The target is nucleotide-binding protein Vapar_3769 from Variovorax paradoxus.

Target sequence: MPSFDTVCEPNLPEVKNAVENTAKEIATRFDFKGTAAAVELKDKEITMIGDAEFQLVQVEDILRAKLTKRSVDVRFLDKGDVQKIGGDKVKQVIKVKSGIESEQAKKITRIIKDSKLKVQAAIQGDAVRITGAKRDDLQAAMALIKKDVPDMPLSFNNFRD

Starting minibinder sequence: GREERRKLLKKLRSYLRMFRSLLRNYREHVREARAQGDEEEAREGRRRFLRRFRLFLREYREVLREYRRAQ

Predicted structure:
Amino acid sequence: MPSFDTVCEPNLPEVKNAVENTAKEIATRFDFKGTAAAVELKDKEITMIGDAEFQLVQVEDILRAKLTKRSVDVRFLDKGDVQKIGGDKVKQVIKVKSGIESEQAKKITRIIKDSKLKVQAAIQGDAVRITGAKRDDLQAAMALIKKDVPDMPLSFNNFRD
Amino acid sequence: GREERRKLLKKLRSYLRMFRSLLRNYREHVREARAQGDEEEAREGRRRFLRRFRLFLREYREVLREYRRAQ
Repeated sequence: MPSFDTVCEPNLPEVKNAVENTAKEIATRFDFKGTAAAVELKDKEITMIGDAEFQLVQVEDILRAKLTKRSVDVRFLDKGDVQKIGGDKVKQVIKVKSGIESEQAKKITRIIKDSKLKVQAAIQGDAVRITGAKRDDLQAAMALIKKDVPDMPLSFNNFRD
Repeated sequence: GREERRKLLKKLRSYLRMFRSLLRNYREHVREARAQGDEEEAREGRRRFLRRFRLFLREYREVLREYRRAQ
């Protein structure tokens, strides 16, 4: 039976490249010289550091520009609260979303159920599988999911016949 | 209280140190750009300086307001 998976999968190599380019720009700009301003990526967490909150805003502006240039959807970014750390510095962590959380997966399942499309939705780990007999119905489901969940950077893969 | 006011005053002083360093670095940048005849880089430097100054001023005013309340 035809199927596809609905997924939330960031392009982590391109995220890494954008973070590295952000760090390079910080290292060369006069307005960051002699400051604690820094950015790094570890796993799926982007950590920004600065001497003050306004520097975190500056670093984030650069980061978002580099991500956009590399076609990375900024909806993948989940910005946390500013934290005070030692040495009179501040830090802010941006989590890179990966996978569909349970609450959002249930929302997708409900959208499909209410649609009257001849497809079925099943939660599979961090993805939502959509199964149906007709390709036209599957394509309609993809369009509906994108339309009704616009706040998530969803994509579709693992197509099966 | 007294300890909160002291911490806020230390923060205000730190902000002023950062601004003085920013101004020194900006002046050096403009001087270097003009020596190389790079007027576009001088203009870009001015835009970066003004943006950072506006962000700094917003934050400095907020801390100053907190300091005055802590009396």

All structures and binding effects here are computed rather than measured, and may be mistaken.

## Mutant 1

What is the binding outcome of K11M/R51Y/F56M?

A predicted improvement. On binder helix 1, Lys11 sits near the target's like-charged Lys84, while Met11 makes no steady contact. On helix 2, Tyr51 replaces a salt bridge to target Asp61 with a hydrogen bond, and Met56 rests against target Phe54, which Phe56 only grazes. Less repulsion and closer packing may both help, but this mutant cannot separate the three changes. It becomes the current lead.

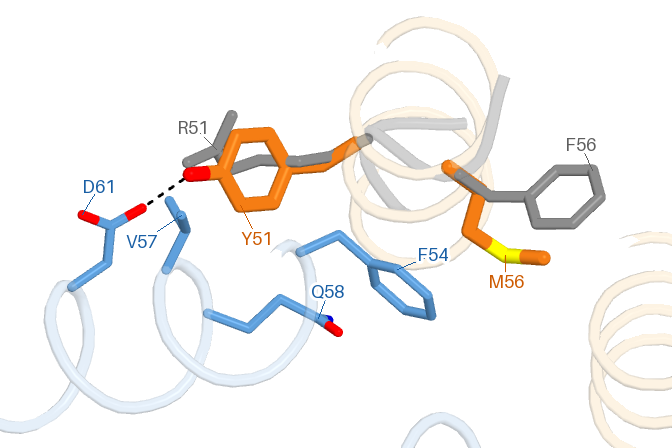
R51Y and F56M beside target Phe54, Val57, Gln58 and Asp61, with old side chains gray, new ones orange and target residues blue. Dashes in these pictures mark polar contacts in a single prediction; the description keeps to bonds found in a majority of the models.

## Mutant 2

Is Y51R expected to enhance or reduce affinity?

It is expected to reduce it. Restoring the binder's arginine brings back the salt bridge with target Asp61, while binder Arg48 loses one with target Glu25. This reversal isolates position 51 and suggests that a hydrogen-bonding aromatic residue suits the site better than a flexible, charged one. The current lead keeps Tyr51.

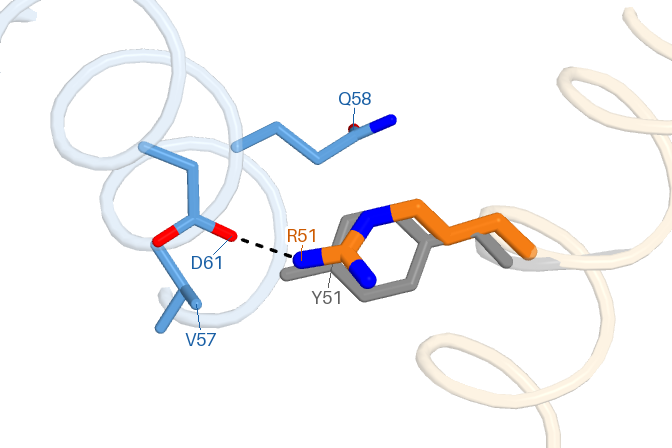
Y51R beside target Val57, Gln58 and Asp61.

## Mutant 3

Would E39R be a gain or a loss for binding?

Neither, by prediction. Position 39 on binder helix 2 has no lasting contact with the target as either glutamate or arginine, which probably explains why reversing its charge matters little. The bridge from binder Arg48 to target Glu25 disappears here too, at no evident cost. The change is not kept.

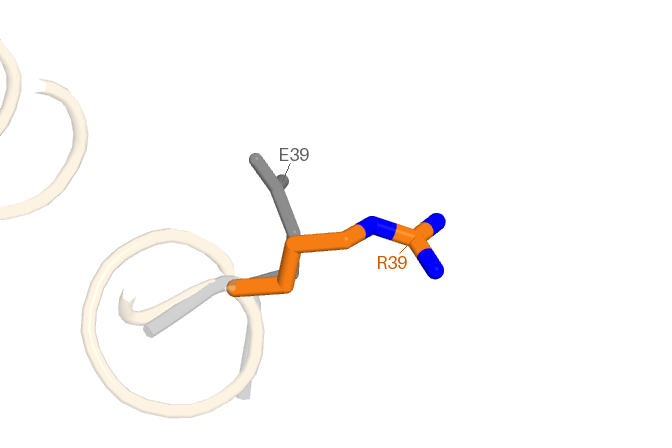
E39R, with no target residue close enough to be drawn.

## Mutant 4

Does R52T damage the interface?

No, it is predicted to benefit binding greatly. Arg52 on binder helix 2 lies against target Asp31, Phe54 and Gln58 and hydrogen-bonds to the Asp31 backbone. Thr52 still touches Phe54 and Gln58, and hydrogen-bonds to both Asp31 and Gln58. A short hydroxyl-bearing side chain plausibly fits between these polar partners with less flexibility to give up on binding. This becomes the current lead, despite losing the bridge from binder Arg48 to target Glu25.

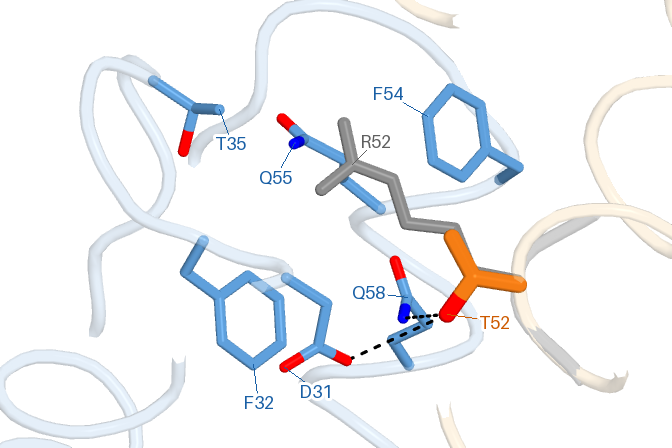
R52T among target residues including Asp31, Phe54 and Gln58.

## Mutant 5

What does K7Y/K10R/Y26F do to binding?

It reduces predicted binding. On binder helix 1, Tyr7 hydrogen-bonds to target Lys84, where Lys7 has no steady partner. Arg10 forms a salt bridge with target Asp88, which Lys10 only brushes, and Phe26 keeps the tyrosine's contact with target Phe30. Elsewhere, binder Met18 leaves target Ala52, and binder Leu55 shifts from target Val57 to Gln58. Disturbed packing may outweigh the new polar contacts, though no single change can be blamed. The current lead stands.

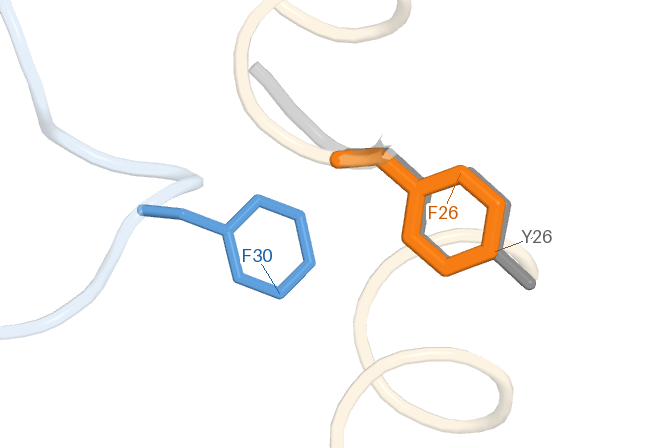
Y26F beside target Phe30.

## Mutant 6

Is K7Y alone expected to raise or lower affinity?

It is expected to lower it sharply. Binder Lys7 has no steady target contact, yet with tyrosine there the binder cannot be placed on the target with confidence. There are thus no reliable contacts to explain the drop. The current lead keeps Lys7.

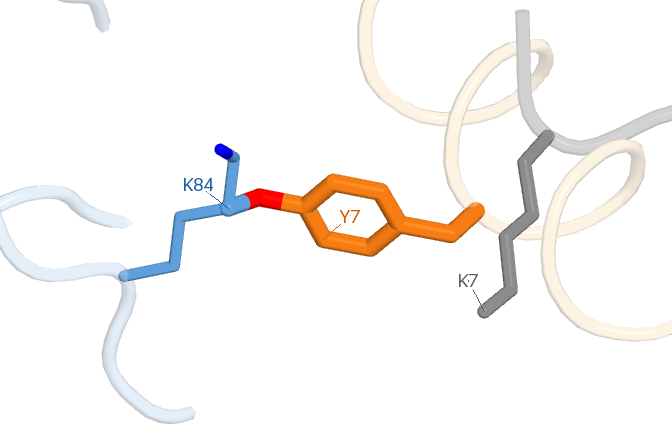
K7Y with target Lys84.

## Mutant 7

Would K7Y/S14F/R48I be a gain or a loss?

A large predicted loss. In the current lead, Lys7 and Ser14 on helix 1 make no lasting target contact, while Arg48 on helix 2 lies against target Arg29 and Phe30. The mutant's bound position is too uncertain to interpret. Since K7Y alone behaves similarly, this says little about the other two changes. The mutant is dropped.

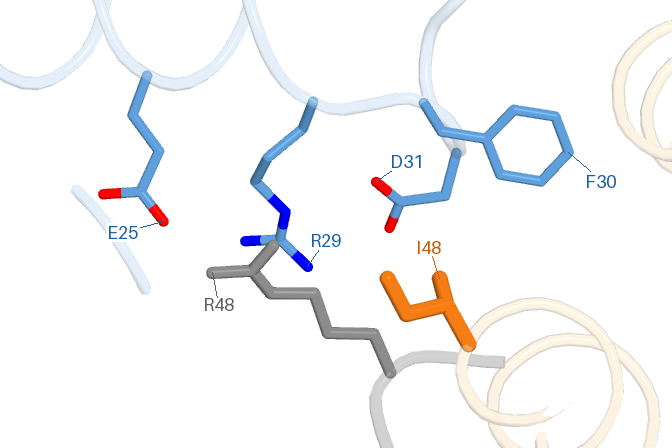
R48I with target Glu25, Arg29, Phe30 and Asp31.

## Mutant 8

Does G45L harm the interface?

No, binding is predicted to hold. Gly45 on binder helix 2 scarcely reaches target Phe30, whereas leucine presses against the ring. Binder Thr52 adds packing with target Asp31, and binder Leu55 trades target Val57 for Gln58. The added hydrophobic contact brings no clear advantage, so Gly45 stays.

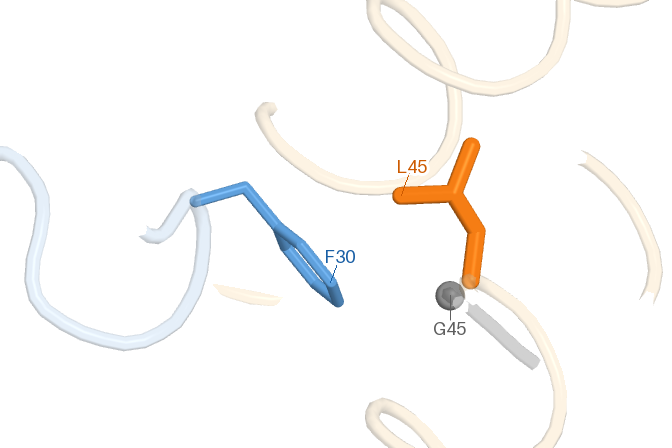
G45L beside target Phe30.

## Mutant 9

What is the binding outcome of K7Y/K10R/L12A?

No meaningful shift is predicted. Binder Tyr7 gains packing against target Lys84, and binder Arg10 turns a glancing contact with target Asp88 into packing and a salt bridge. Position 12, also on helix 1, has no steady target contact before or after. Three contacts go: binder Met18 with target Ala52, binder Glu28 with target Lys33, and the hydrogen bond from binder Tyr51 to target Asp61. Gains and losses may cancel, and the current lead stands.

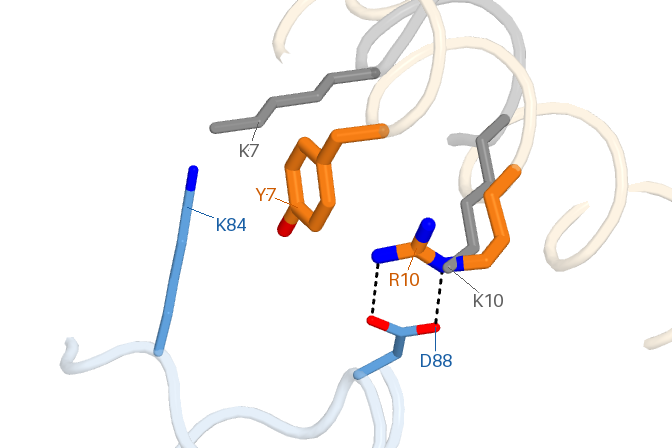
K10R and K7Y beside target Lys84 and Asp88.

## Mutant 10

Is F49E expected to strengthen or weaken binding?

It is expected to weaken it. Phe49 on binder helix 2 sits against target Phe30, which glutamate hardly reaches. Binder Thr52 also loses its hydrogen bond to target Asp31 and its packing with target Phe54. New contacts, including a salt bridge from binder Arg48 to target Asp31, apparently fail to compensate. A carboxylate is probably a poor substitute for a ring in this nonpolar patch, and Phe49 stays.

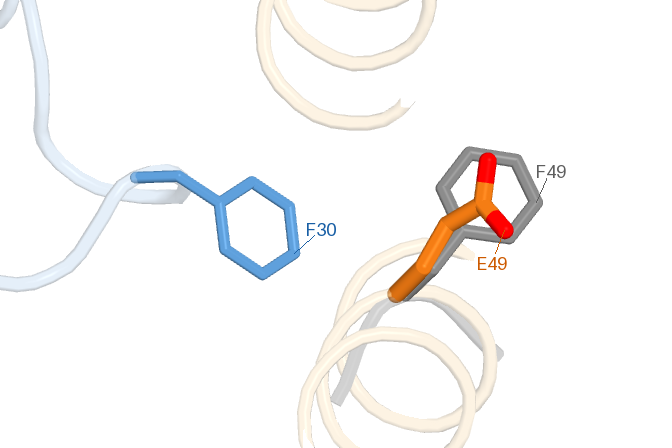
F49E beside target Phe30.

## Mutant 11

Would M18A/Y26F/R48I be a gain or a loss?

Neither one, as modelled. Met18 on binder helix 1 touches target Ala52 and Phe54, and the much shorter alanine gives up both. Binder Phe26 preserves contact with target Phe30. Binder Ile48 removes a positive charge near target Arg29 and extends packing to target Asp31. Opposing effects could be hidden in this combination, which is not kept.

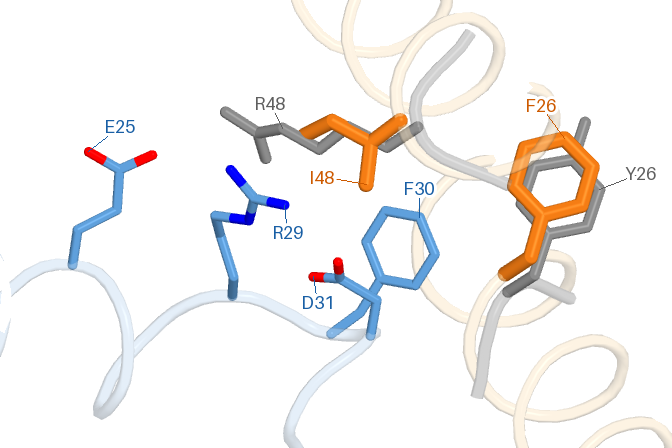
R48I and Y26F with target Glu25, Arg29, Phe30 and Asp31.

## Mutant 12

Does R48I alone damage the interface?

No, it is predicted to benefit binding. Binder Arg48 lies against target Arg29 and Phe30, bringing two positive charges together. Isoleucine keeps both contacts and adds target Asp31, so it likely supplies packing without the repulsion. The comparison with mutant 11 implies that M18A/Y26F together cancel this benefit, perhaps through the lost methionine contacts. R48I joins the current lead.

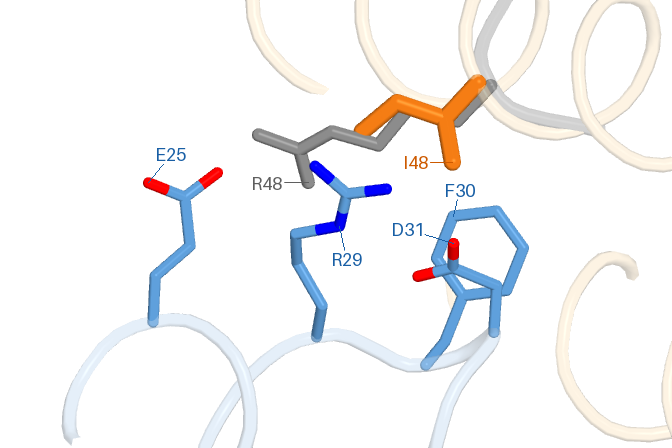
R48I beside target Glu25, Arg29, Phe30 and Asp31.

## Mutant 13

What does G45A do to binding?

Nothing meaningful, by prediction. Binder Ala45 meets target Phe30 more fully than glycine does, but binder Phe49 loses contact with that ring. Binder Asn25 and Glu28 also lose their polar links to target Lys33. As with leucine, filling this space seems to rearrange contacts without a net benefit. Gly45 stays.

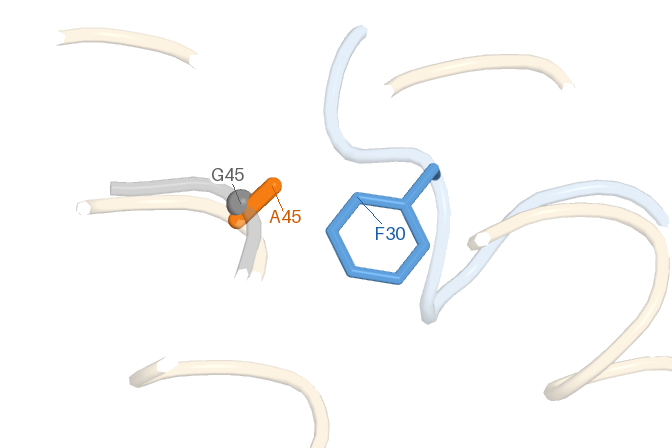
G45A beside target Phe30.

## Mutant 14

With Ile48 in the binder, is K7Y expected to enhance or reduce affinity?

It is expected to reduce it. Binder Tyr7 gains a hydrogen bond to target Lys84 that Lys7 lacks, so the contacts do not explain the decline. The current lead is unchanged.

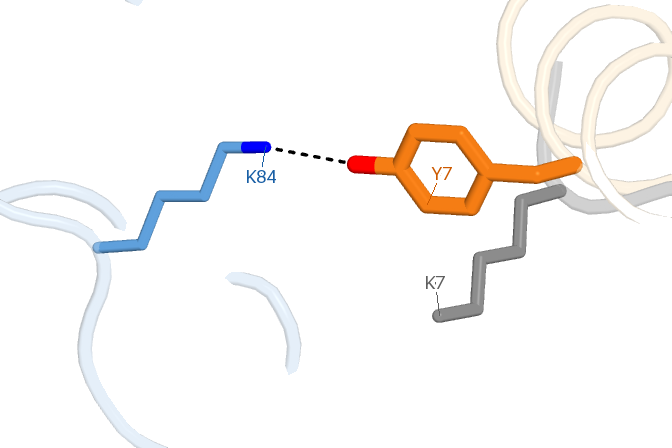
K7Y beside target Lys84.

## What the target wants

The best design is mutant 12, which carries K11M/R48I/R51Y/R52T/F56M. It has a confidently modelled interface and is predicted to bind far better than the starting design.

Final sequence: GREERRKLLKMLRSYLRMFRSLLRNYREHVREARAQGDEEEAREGRRIFLYTFRLMLREYREVLREYRRAQ

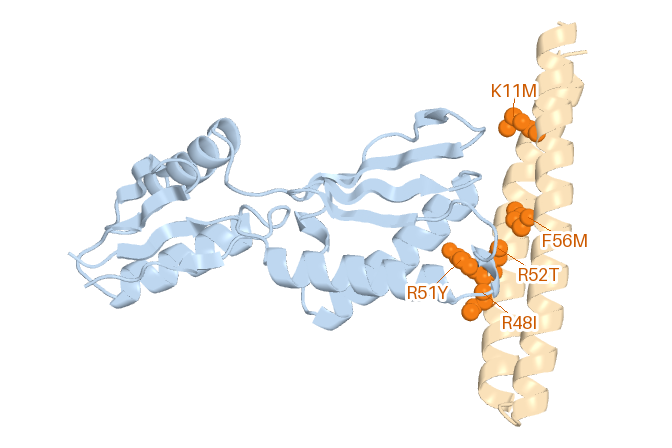
The final complex, with the target pale blue, the binder pale orange and side chains that differ from the start as orange spheres.

The predictions favor a largely nonpolar surface around two target rings. Target Phe30 is surrounded by binder Leu22, Asn25, Tyr26, His29, Ile48 and Phe49, while target Phe54 meets binder Tyr15, Met18, Thr52, Leu55, Met56 and Glu59. Binder Lys10 and Glu28 add salt bridges to target Asp88 and Lys33, respectively.

At three positions on binder helix 2, the predictions prefer a neutral residue to arginine: hydrophobic isoleucine at 48 beside target Arg29, tyrosine at 51 to hydrogen-bond with target Asp61, and above all compact threonine at 52 to link target Asp31 and Gln58.

They disfavor glutamate in place of binder Phe49, and tyrosine at binder position 7, which lowers predicted binding whenever it is introduced alone. Enlarging binder Gly45 or reversing the charge of binder Glu39 offers no predicted gain.